# Designing a minibinder for a UspA domain protein

The target is a UspA domain-containing protein from Candidatus Coatesbacteria, and the sequence shown may be one domain of it.

Target sequence: MFKKILIATDGSEYAVRAAEVALDLAHKTGARVLVLSVIDAGVLGDFHGESEKERARVERDMRLAAEGNVEYVLRLAADVGVEATGHVLTGRPNIEMVNLTNSEAADLIVLGRHRRRSIGRIMRSDLAVRLMEDLDCSILVVV

Starting binder, 70 residues: NNLRLEFYINSKKKNNEVTQARKIIVESEPGSTNIILRIFFKSGKKVIVKVKTYEEAFKIIEESVEKVKQ

In silico complex, binder last:
Amino acid sequence: MFKKILIATDGSEYAVRAAEVALDLAHKTGARVLVLSVIDAGVLGDFHGESEKERARVERDMRLAAEGNVEYVLRLAADVGVEATGHVLTGRPNIEMVNLTNSEAADLIVLGRHRRRSIGRIMRSDLAVRLMEDLDCSILVVV
Amino acid sequence: NNLRLEFYINSKKKNNEVTQARKIIVESEPGSTNIILRIFFKSGKKVIVKVKTYEEAFKIIEESVEKVKQ
Repeated sequence: MFKKILIATDGSEYAVRAAEVALDLAHKTGARVLVLSVIDAGVLGDFHGESEKERARVERDMRLAAEGNVEYVLRLAADVGVEATGHVLTGRPNIEMVNLTNSEAADLIVLGRHRRRSIGRIMRSDLAVRLMEDLDCSILVVV
Repeated sequence: NNLRLEFYINSKKKNNEVTQARKIIVESEPGSTNIILRIFFKSGKKVIVKVKTYEEAFKIIEESVEKVKQ
């Protein structure tokens, strides 16, 4: 059975829905939870043509949003009595997710996906299968 | 009520036996209280199981994951 579950969240409604499923599973199994939000360094790089002051403001806003996203899921965890820790990292989302999973020895990753459609790479993807090449754990995608 | 779960089972720690499940799709059956599990094996075989509760579905998934971890 799963003992340590990583929940990745970007604050979207489907990430919150995925977190709720993961927390229900954790509650029923006695698992602990890691809550991760990644500040996408690629998105920060898209603002390189702006002033330094503008780039700093964007980074701060993204960090505040990521912290709020994690805090929200931590509140959901507390409401159901699940032990949880929060993590905000900056980098490439897939790399940071894999690194934290491996360093914490999580045995399940839970992700959310858009219910009606995915656009671009999400739409056609076995993203979970590609991630598993670098992992020792299983992946649950909540759609 | 349109919850769909896609479990991707990591078999990296075990041999790649064709009898090992690689993916399980869980979702509600339209017009019913049944929950359908579609189990995809490494062989390409597909098995369909109907259960009444997500608790029953999770037990099946747990067994499939435990086999891989052994």

The site centers on the target's Ile139–Val143 strand and neighboring helices and loops. The binder pairs its first strand with this strand and rests its helix nearby. All structures and binding outcomes here are computed predictions, not measurements.

Each trial makes replacements in the parent sequence, the best design so far, which carries forward unchanged unless stated otherwise. Residues belong to the binder unless identified as the target's.

## Trial 1

Leu5Met and Tyr8Thr alter the first strand. Leu5 touches target Leu140 and Val142, while Tyr8 lies against target Ala128, Met132 and Val141. Is this variant predicted to bind more strongly?

Result: No, far more weakly. Met5 reaches target Val21 and Leu140. Thr8 keeps the backbone hydrogen bond to target Ile139 but loses the ring's packing, a plausible cost.

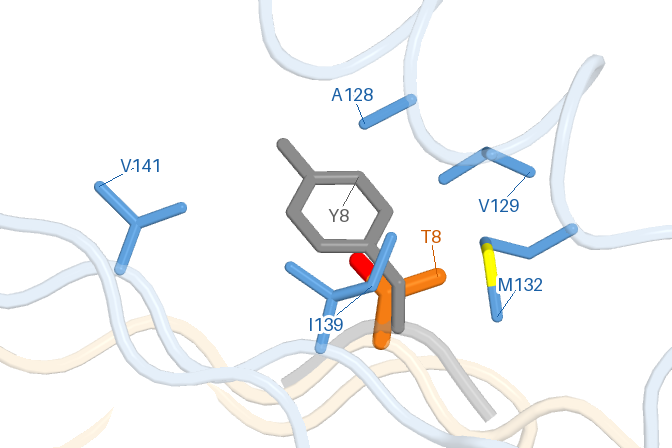
Tyr8Thr, with the old side chain gray, the new orange, and target residues including Ala128, Met132 and Val141 blue. In every panel, a dashed line is a polar contact in that particular model; the discussion ignores those that don't recur across predictions.

## Trial 2

Leu5Ala, Asn10Val and Glu62Gly come together. Leu5 contacts the target strand, loop residue Asn10 hydrogen-bonds to the backbone of target Leu135 and Cys137, and helix residue Glu62 touches target Met1. Would you expect a looser hold?

Result: Yes, the predicted hold loosens greatly. No reliable pose emerges, so the cause is uncertain, although valine cannot make asparagine's side-chain hydrogen bonds.

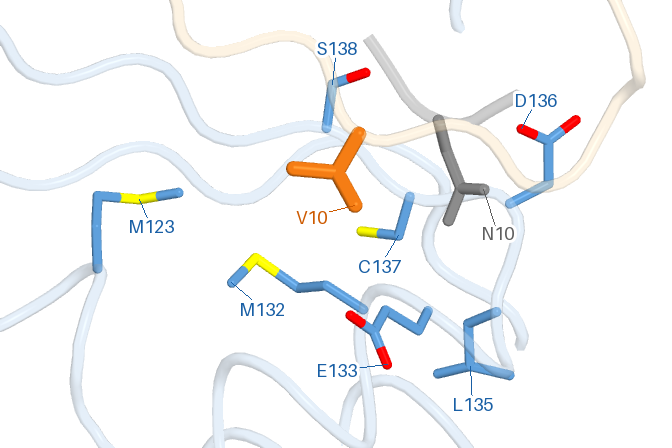
Asn10Val near target Met132, Leu135 and Cys137.

## Trial 3

Leu3Gln, Tyr8Val and Glu62Trp change residues touching target Arg17 and Val21, the target's Met132 patch, and target Met1, respectively. Is modeled binding tighter or looser than for the parent sequence?

Result: Looser. Gln3 only grazes the target, and Val8 retains packing with target Met132 alone. These losses may outweigh Trp62's added contact with target Phe2.

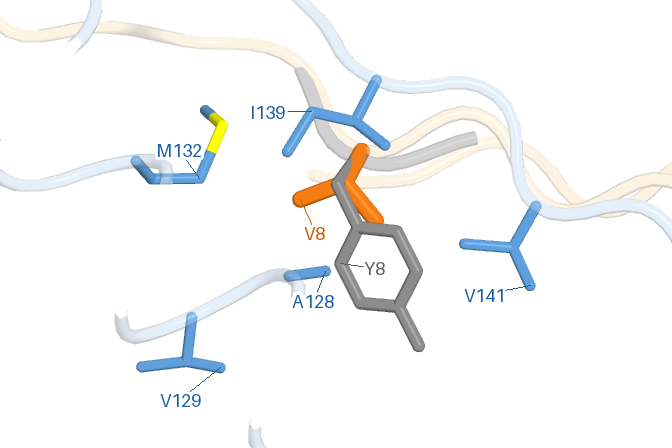
Tyr8Val near target Ala128, Met132 and Val141.

## Trial 4

Tyr8His shrinks the ring covering the target's Met132 patch, and Glu62Arg reverses the charge beside target Met1. What is the predicted consequence?

Result: Reduced binding. Arg62 still touches target Met1, while His8 reaches target Ala128 and Met132 but misses Val141. A smaller, more polar ring may suit this hydrophobic patch less well.

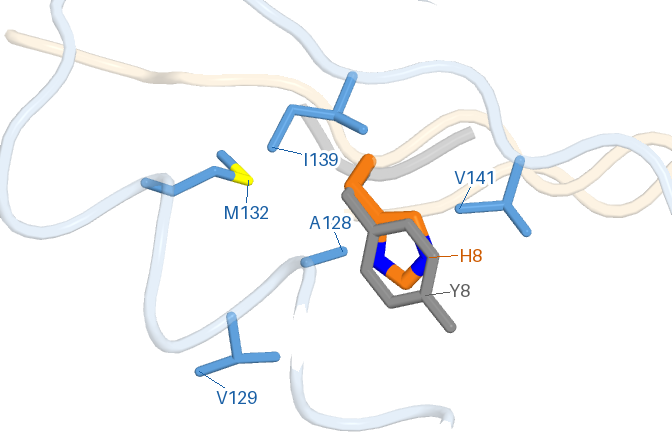
Tyr8His near target Ala128, Met132 and Val141.

## Trial 5

Leu3 sits in a loop against target Arg17 and Val21, and strand residue Phe7 meets target Leu140. How would binding shift with Leu3Thr and Phe7Tyr?

Result: It is predicted to weaken sharply. Tyr7 adds contacts with target Phe2, Leu108 and Ser138, but Thr3 makes only glancing contacts and Leu5 loses target Leu140. Poorer hydrophobic packing near the binder's N-terminus may be responsible.

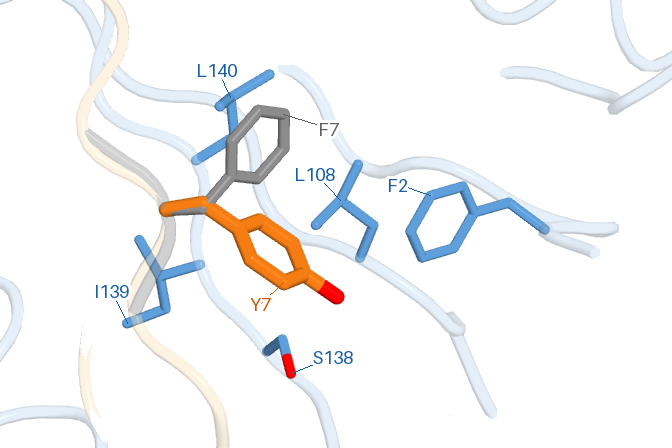
Phe7Tyr near target Phe2, Leu108, Ser138 and Leu140.

## Trial 6

Phe7Ile removes the ring beside target Leu140, and Asn15Glu changes a loop residue with no lasting target contact. Is the variant a stronger binder in the model?

Result: No, it binds about as well. Ile7 still meets target Leu140, suggesting that this contact needs no aromatic ring. Glu15 stays unengaged.

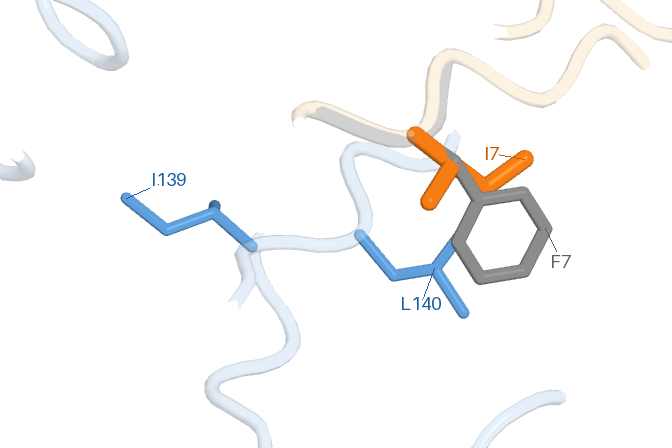
Phe7Ile near target Ile139 and Leu140.

## Trial 7

Phe7Tyr is combined with Lys13His and Val65Ala. Phe7 touches target Leu140, loop residue Lys13 meets target Asp136, and helix residue Val65 grazes target Phe2 and Ser138. Would you expect the hold to loosen?

Result: No, the predicted hold is essentially unchanged. Tyr7 and Ala65 contact target Phe2, and His13 hydrogen-bonds to the backbone of target Asp136. Tolerance of Tyr7 here points toward Leu3Thr as the problem in trial 5, without proving it.

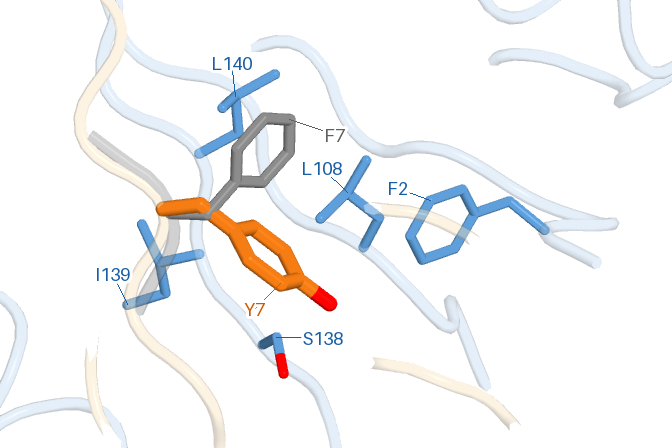
Phe7Tyr near target Phe2, Ser138 and Leu140.

## Trial 8

The replacements are Leu5Ser, Ile9Gln and Lys69His. Leu5 rests on target Leu140 and Val142, strand residue Ile9 brushes target Met132 and Ser138, and helix residue Lys69 has no stable target partner. Is predicted binding tighter or looser?

Result: Neither; it roughly matches the parent sequence. None of the new residues holds a target contact, and the binder sits differently, so this says little about Leu5's original role.

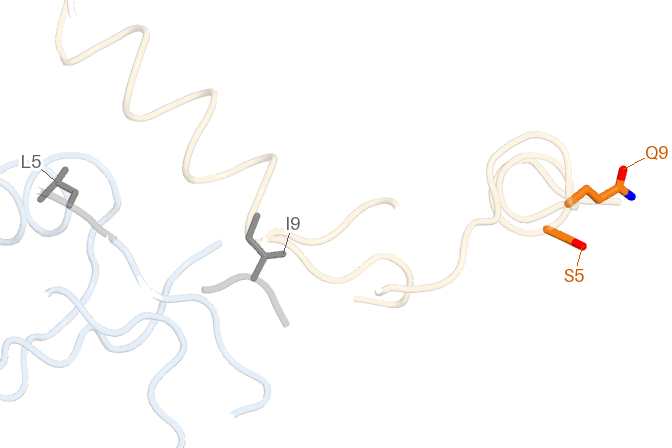
Leu5Ser and Ile9Gln, with the old binder overlaid on the new pose.

## Trial 9

Tyr8Val accompanies Lys12Asn and Lys69Asp. Tyr8 covers the target's Met132 patch, loop residue Lys12 hydrogen-bonds to the backbone of target Glu133, and Lys69 is unengaged. What happens to computed binding?

Result: It is greatly reduced, with no dependable pose. Losing the tyrosine may contribute, as every earlier variant lacking it also fares worse.

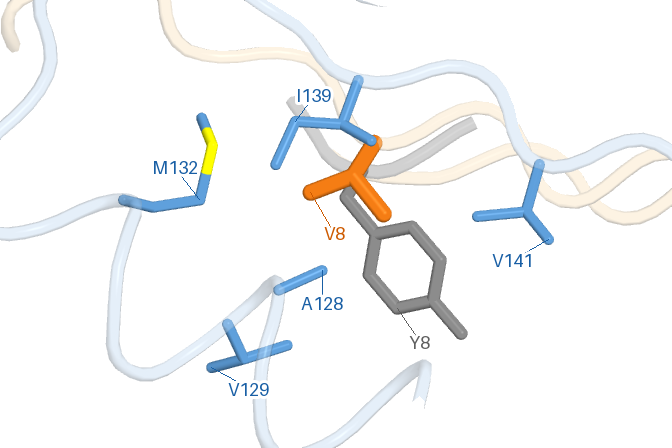
Tyr8Val near target Ala128, Met132 and Val141.

## Trial 10

Loop residue Asn2 skims target Arg115 and Val143, while Val51 in the fourth strand and Val68 in the helix lack steady target contacts. How would binding shift with Asn2Ile, Val51Ala and Val68Ile?

Result: It is expected to weaken. Ile2 only brushes target Val143, and Glu6 loses its salt bridge to target Arg113. That indirect loss may outweigh Lys12's new contact with target Leu135.

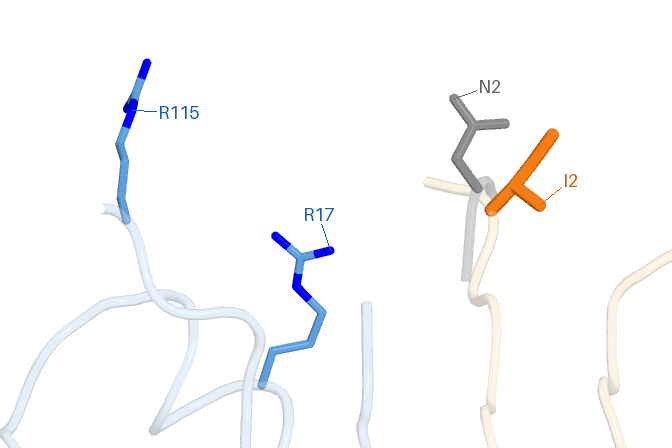
Asn2Ile near target Arg17 and Arg115.

## Trial 11

Lys12Tyr changes the hydrogen-bond partner of target Glu133, and Glu62Leu changes the residue against target Met1. Is this a stronger predicted binder?

Result: No, it binds about equally well. Tyr12 makes no lasting contact, and Leu62 settles against target Phe2. The lost hydrogen bond may be dispensable, or offset by this hydrophobic contact.

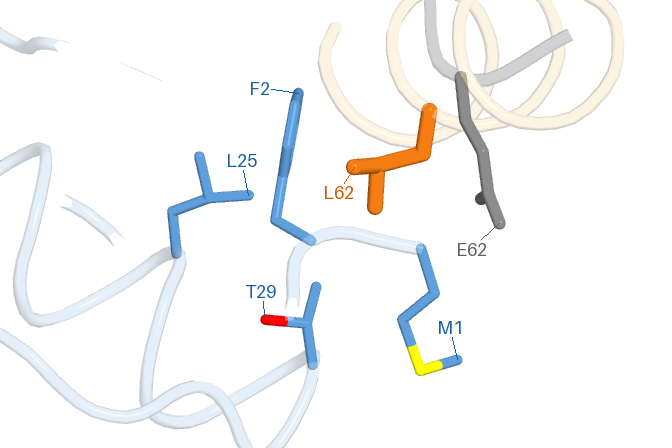
Glu62Leu near target Met1, Phe2 and Leu25.

## Trial 12

Phe7Ala joins Glu17Asn in a loop and Glu55Asp in the helix. Phe7 touches target Leu140, while neither glutamate steadily engages the target. Would you expect a looser hold?

Result: No, the predicted hold tightens, and this variant becomes the parent sequence. Ala7 only grazes the target and Asn17 stays free. Asp55 forms a salt bridge with target Lys28, despite the like charge of target Asp24 nearby. Phe58 gains target Val21 and Glu62 gains target Phe2, though Leu5 loses target Leu140. The helix may seat better, but no single replacement can be credited.

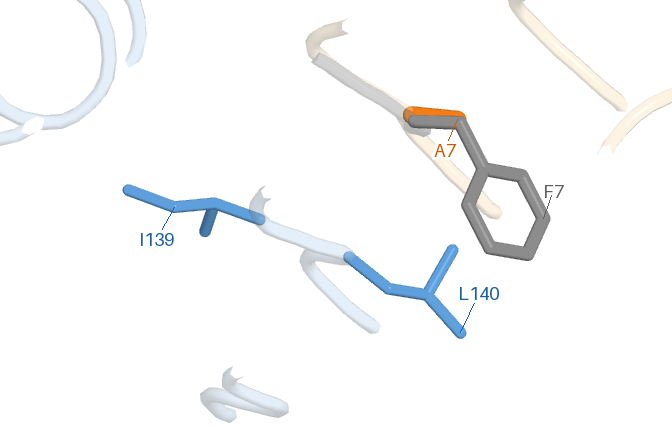
Phe7Ala near target Ile139 and Leu140.

## Trial 13

Asn15Lys and Asn16Asp add charges at loop positions without stable target contacts. Is modeled binding tighter or looser than for the new parent sequence?

Result: Neither; it is about the same. The pose changes, but both residues remain unengaged.

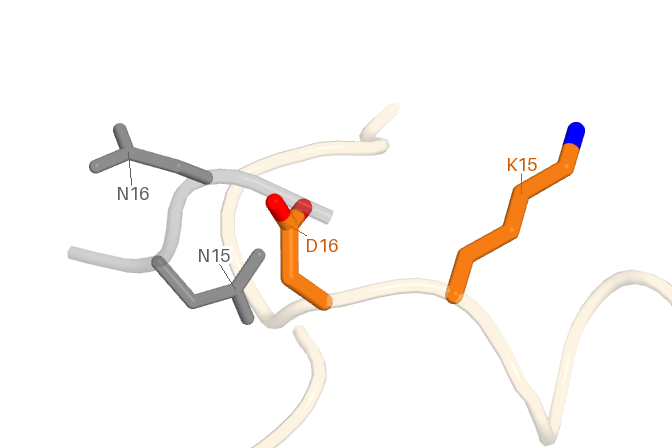
Asn15Lys and Asn16Asp, with the old binder overlaid on the new pose.

## Trial 14

Ser11Ile and Asn34Asp also alter loop residues with no regular target partner. What is the predicted consequence?

Result: Reduced binding. Neither new residue engages the target, but Asn10 loses its packing against target Cys137 and its hydrogen bond to target Ser138, and Tyr8 loses a contact with target Val129. The loop around Asn10 may be disturbed.

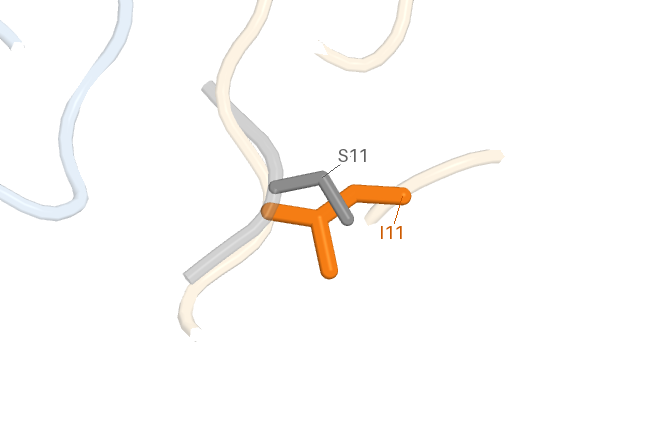
Close-up of Ser11Ile.

## Trial 15

Leu5 now rests on target Val142, and Asn10 hydrogen-bonds to the backbone of target Met132, Leu135 and Cys137. How would binding shift with Leu5Ile and Asn10Trp?

Result: It is predicted to weaken greatly, leaving no trustworthy pose. Tryptophan, like valine earlier, probably cannot reproduce asparagine's hydrogen bonds, though both variants also change Leu5.

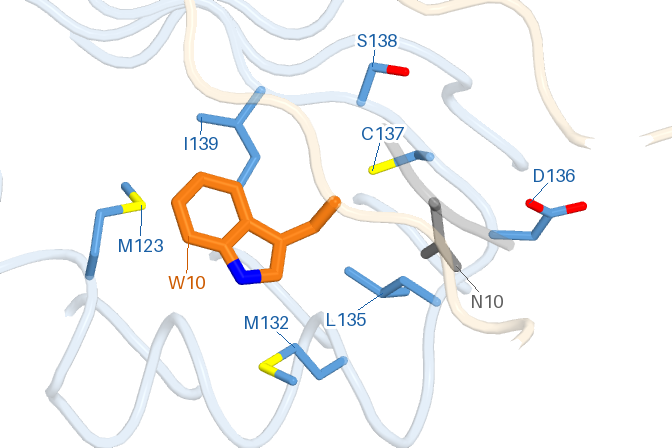
Asn10Trp near target Met132, Leu135 and Cys137.

## Trial 16

Asn2Ile comes with Phe58Ile and Glu62Asp. Asn2 now lacks a steady contact, Phe58 lies against target Val21 and Leu25, and Glu62 touches target Met1 and Phe2, hydrogen-bonding to the former's backbone. Is the variant predicted to bind more strongly?

Result: No, far more weakly. Without a reliable pose the cause is unclear, but the smaller helix side chains may fall short of their partners.

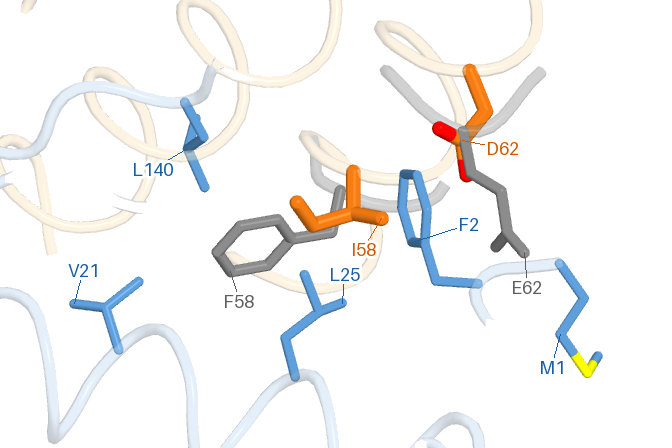
Glu62Asp and Phe58Ile overlaid on the earlier pose, near target Met1, Phe2, Val21 and Leu25.

## Trial 17

Val18Lys in a loop and Val68Ala in the helix replace residues with no lasting target contact. Would you expect the hold to loosen?

Result: No, it is predicted to tighten, and this variant becomes the parent sequence. Neither new residue engages the target. Val65 gains contact with target Ser138, and Lys12 loses its hydrogen bond to target Glu133. These contacts do not clearly explain the gain.

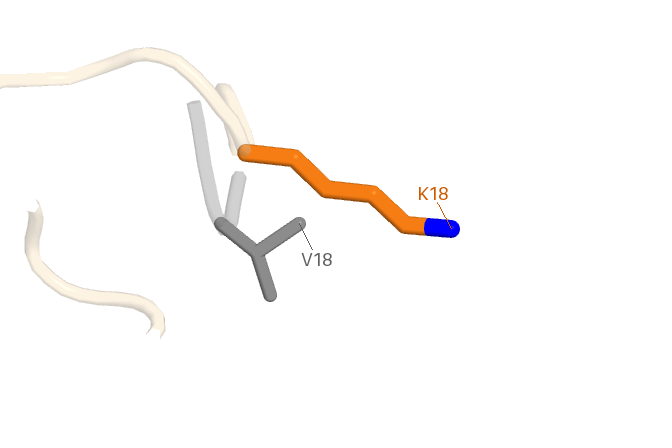
Close-up of Val18Lys.

## Trial 18

Ser11Ile and Lys46Glu change unengaged loop and fourth-strand residues, while Phe58Tyr adds a hydroxyl to the ring against target Val21 and Leu25. Is predicted binding tighter or looser?

Result: Neither; it roughly matches the parent sequence. Tyr58 keeps both contacts, suggesting that either ring suits this surface. Ile11 and Glu46 stay free, so Ser11Ile is tolerated in this combination.

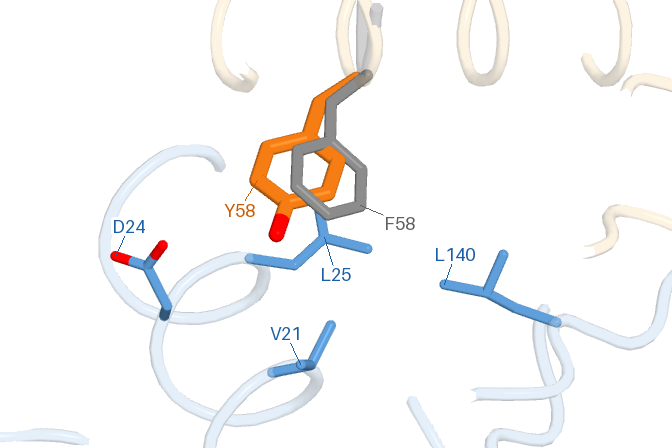
Phe58Tyr near target Val21, Asp24 and Leu25.

## The final design

The best design comes from trial 17 and carries Phe7Ala, Glu17Asn, Val18Lys, Glu55Asp and Val68Ala. It is predicted to bind far better than the starting binder.

Final sequence: NNLRLEAYINSKKKNNNKTQARKIIVESEPGSTNIILRIFFKSGKKVIVKVKTYDEAFKIIEESVEKAKQ

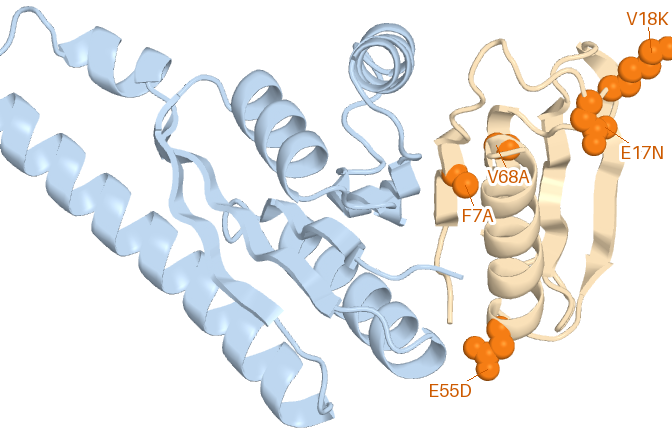
The final complex, with the target pale blue, the binder pale orange, and side chains that differ from the start as orange spheres.

## What this target wants

The predictions favor a binder strand whose backbone pairs with target Val143, Val141 and Ile139 through positions 4, 6 and 8. Around that pairing, they favor leucine at 3 against target Val21, glutamate at 6 opposite target Arg113, tyrosine at 8 across the target's Met132 patch, and asparagine at 10 bonding to the target's backbone. Position 7 need not be large.

On the helix, the favored arrangement has aspartate at 55 near target Lys28, an aromatic ring at 58 against target Val21 and Leu25, and a side chain at 62 that reaches target Met1 or Phe2.

The predictions argue against shrinking Tyr8, making Asn10 hydrophobic or making Leu3 polar. Because every trial combines replacements, these preferences remain inferences, and changes away from the interface can also shift predicted binding either way.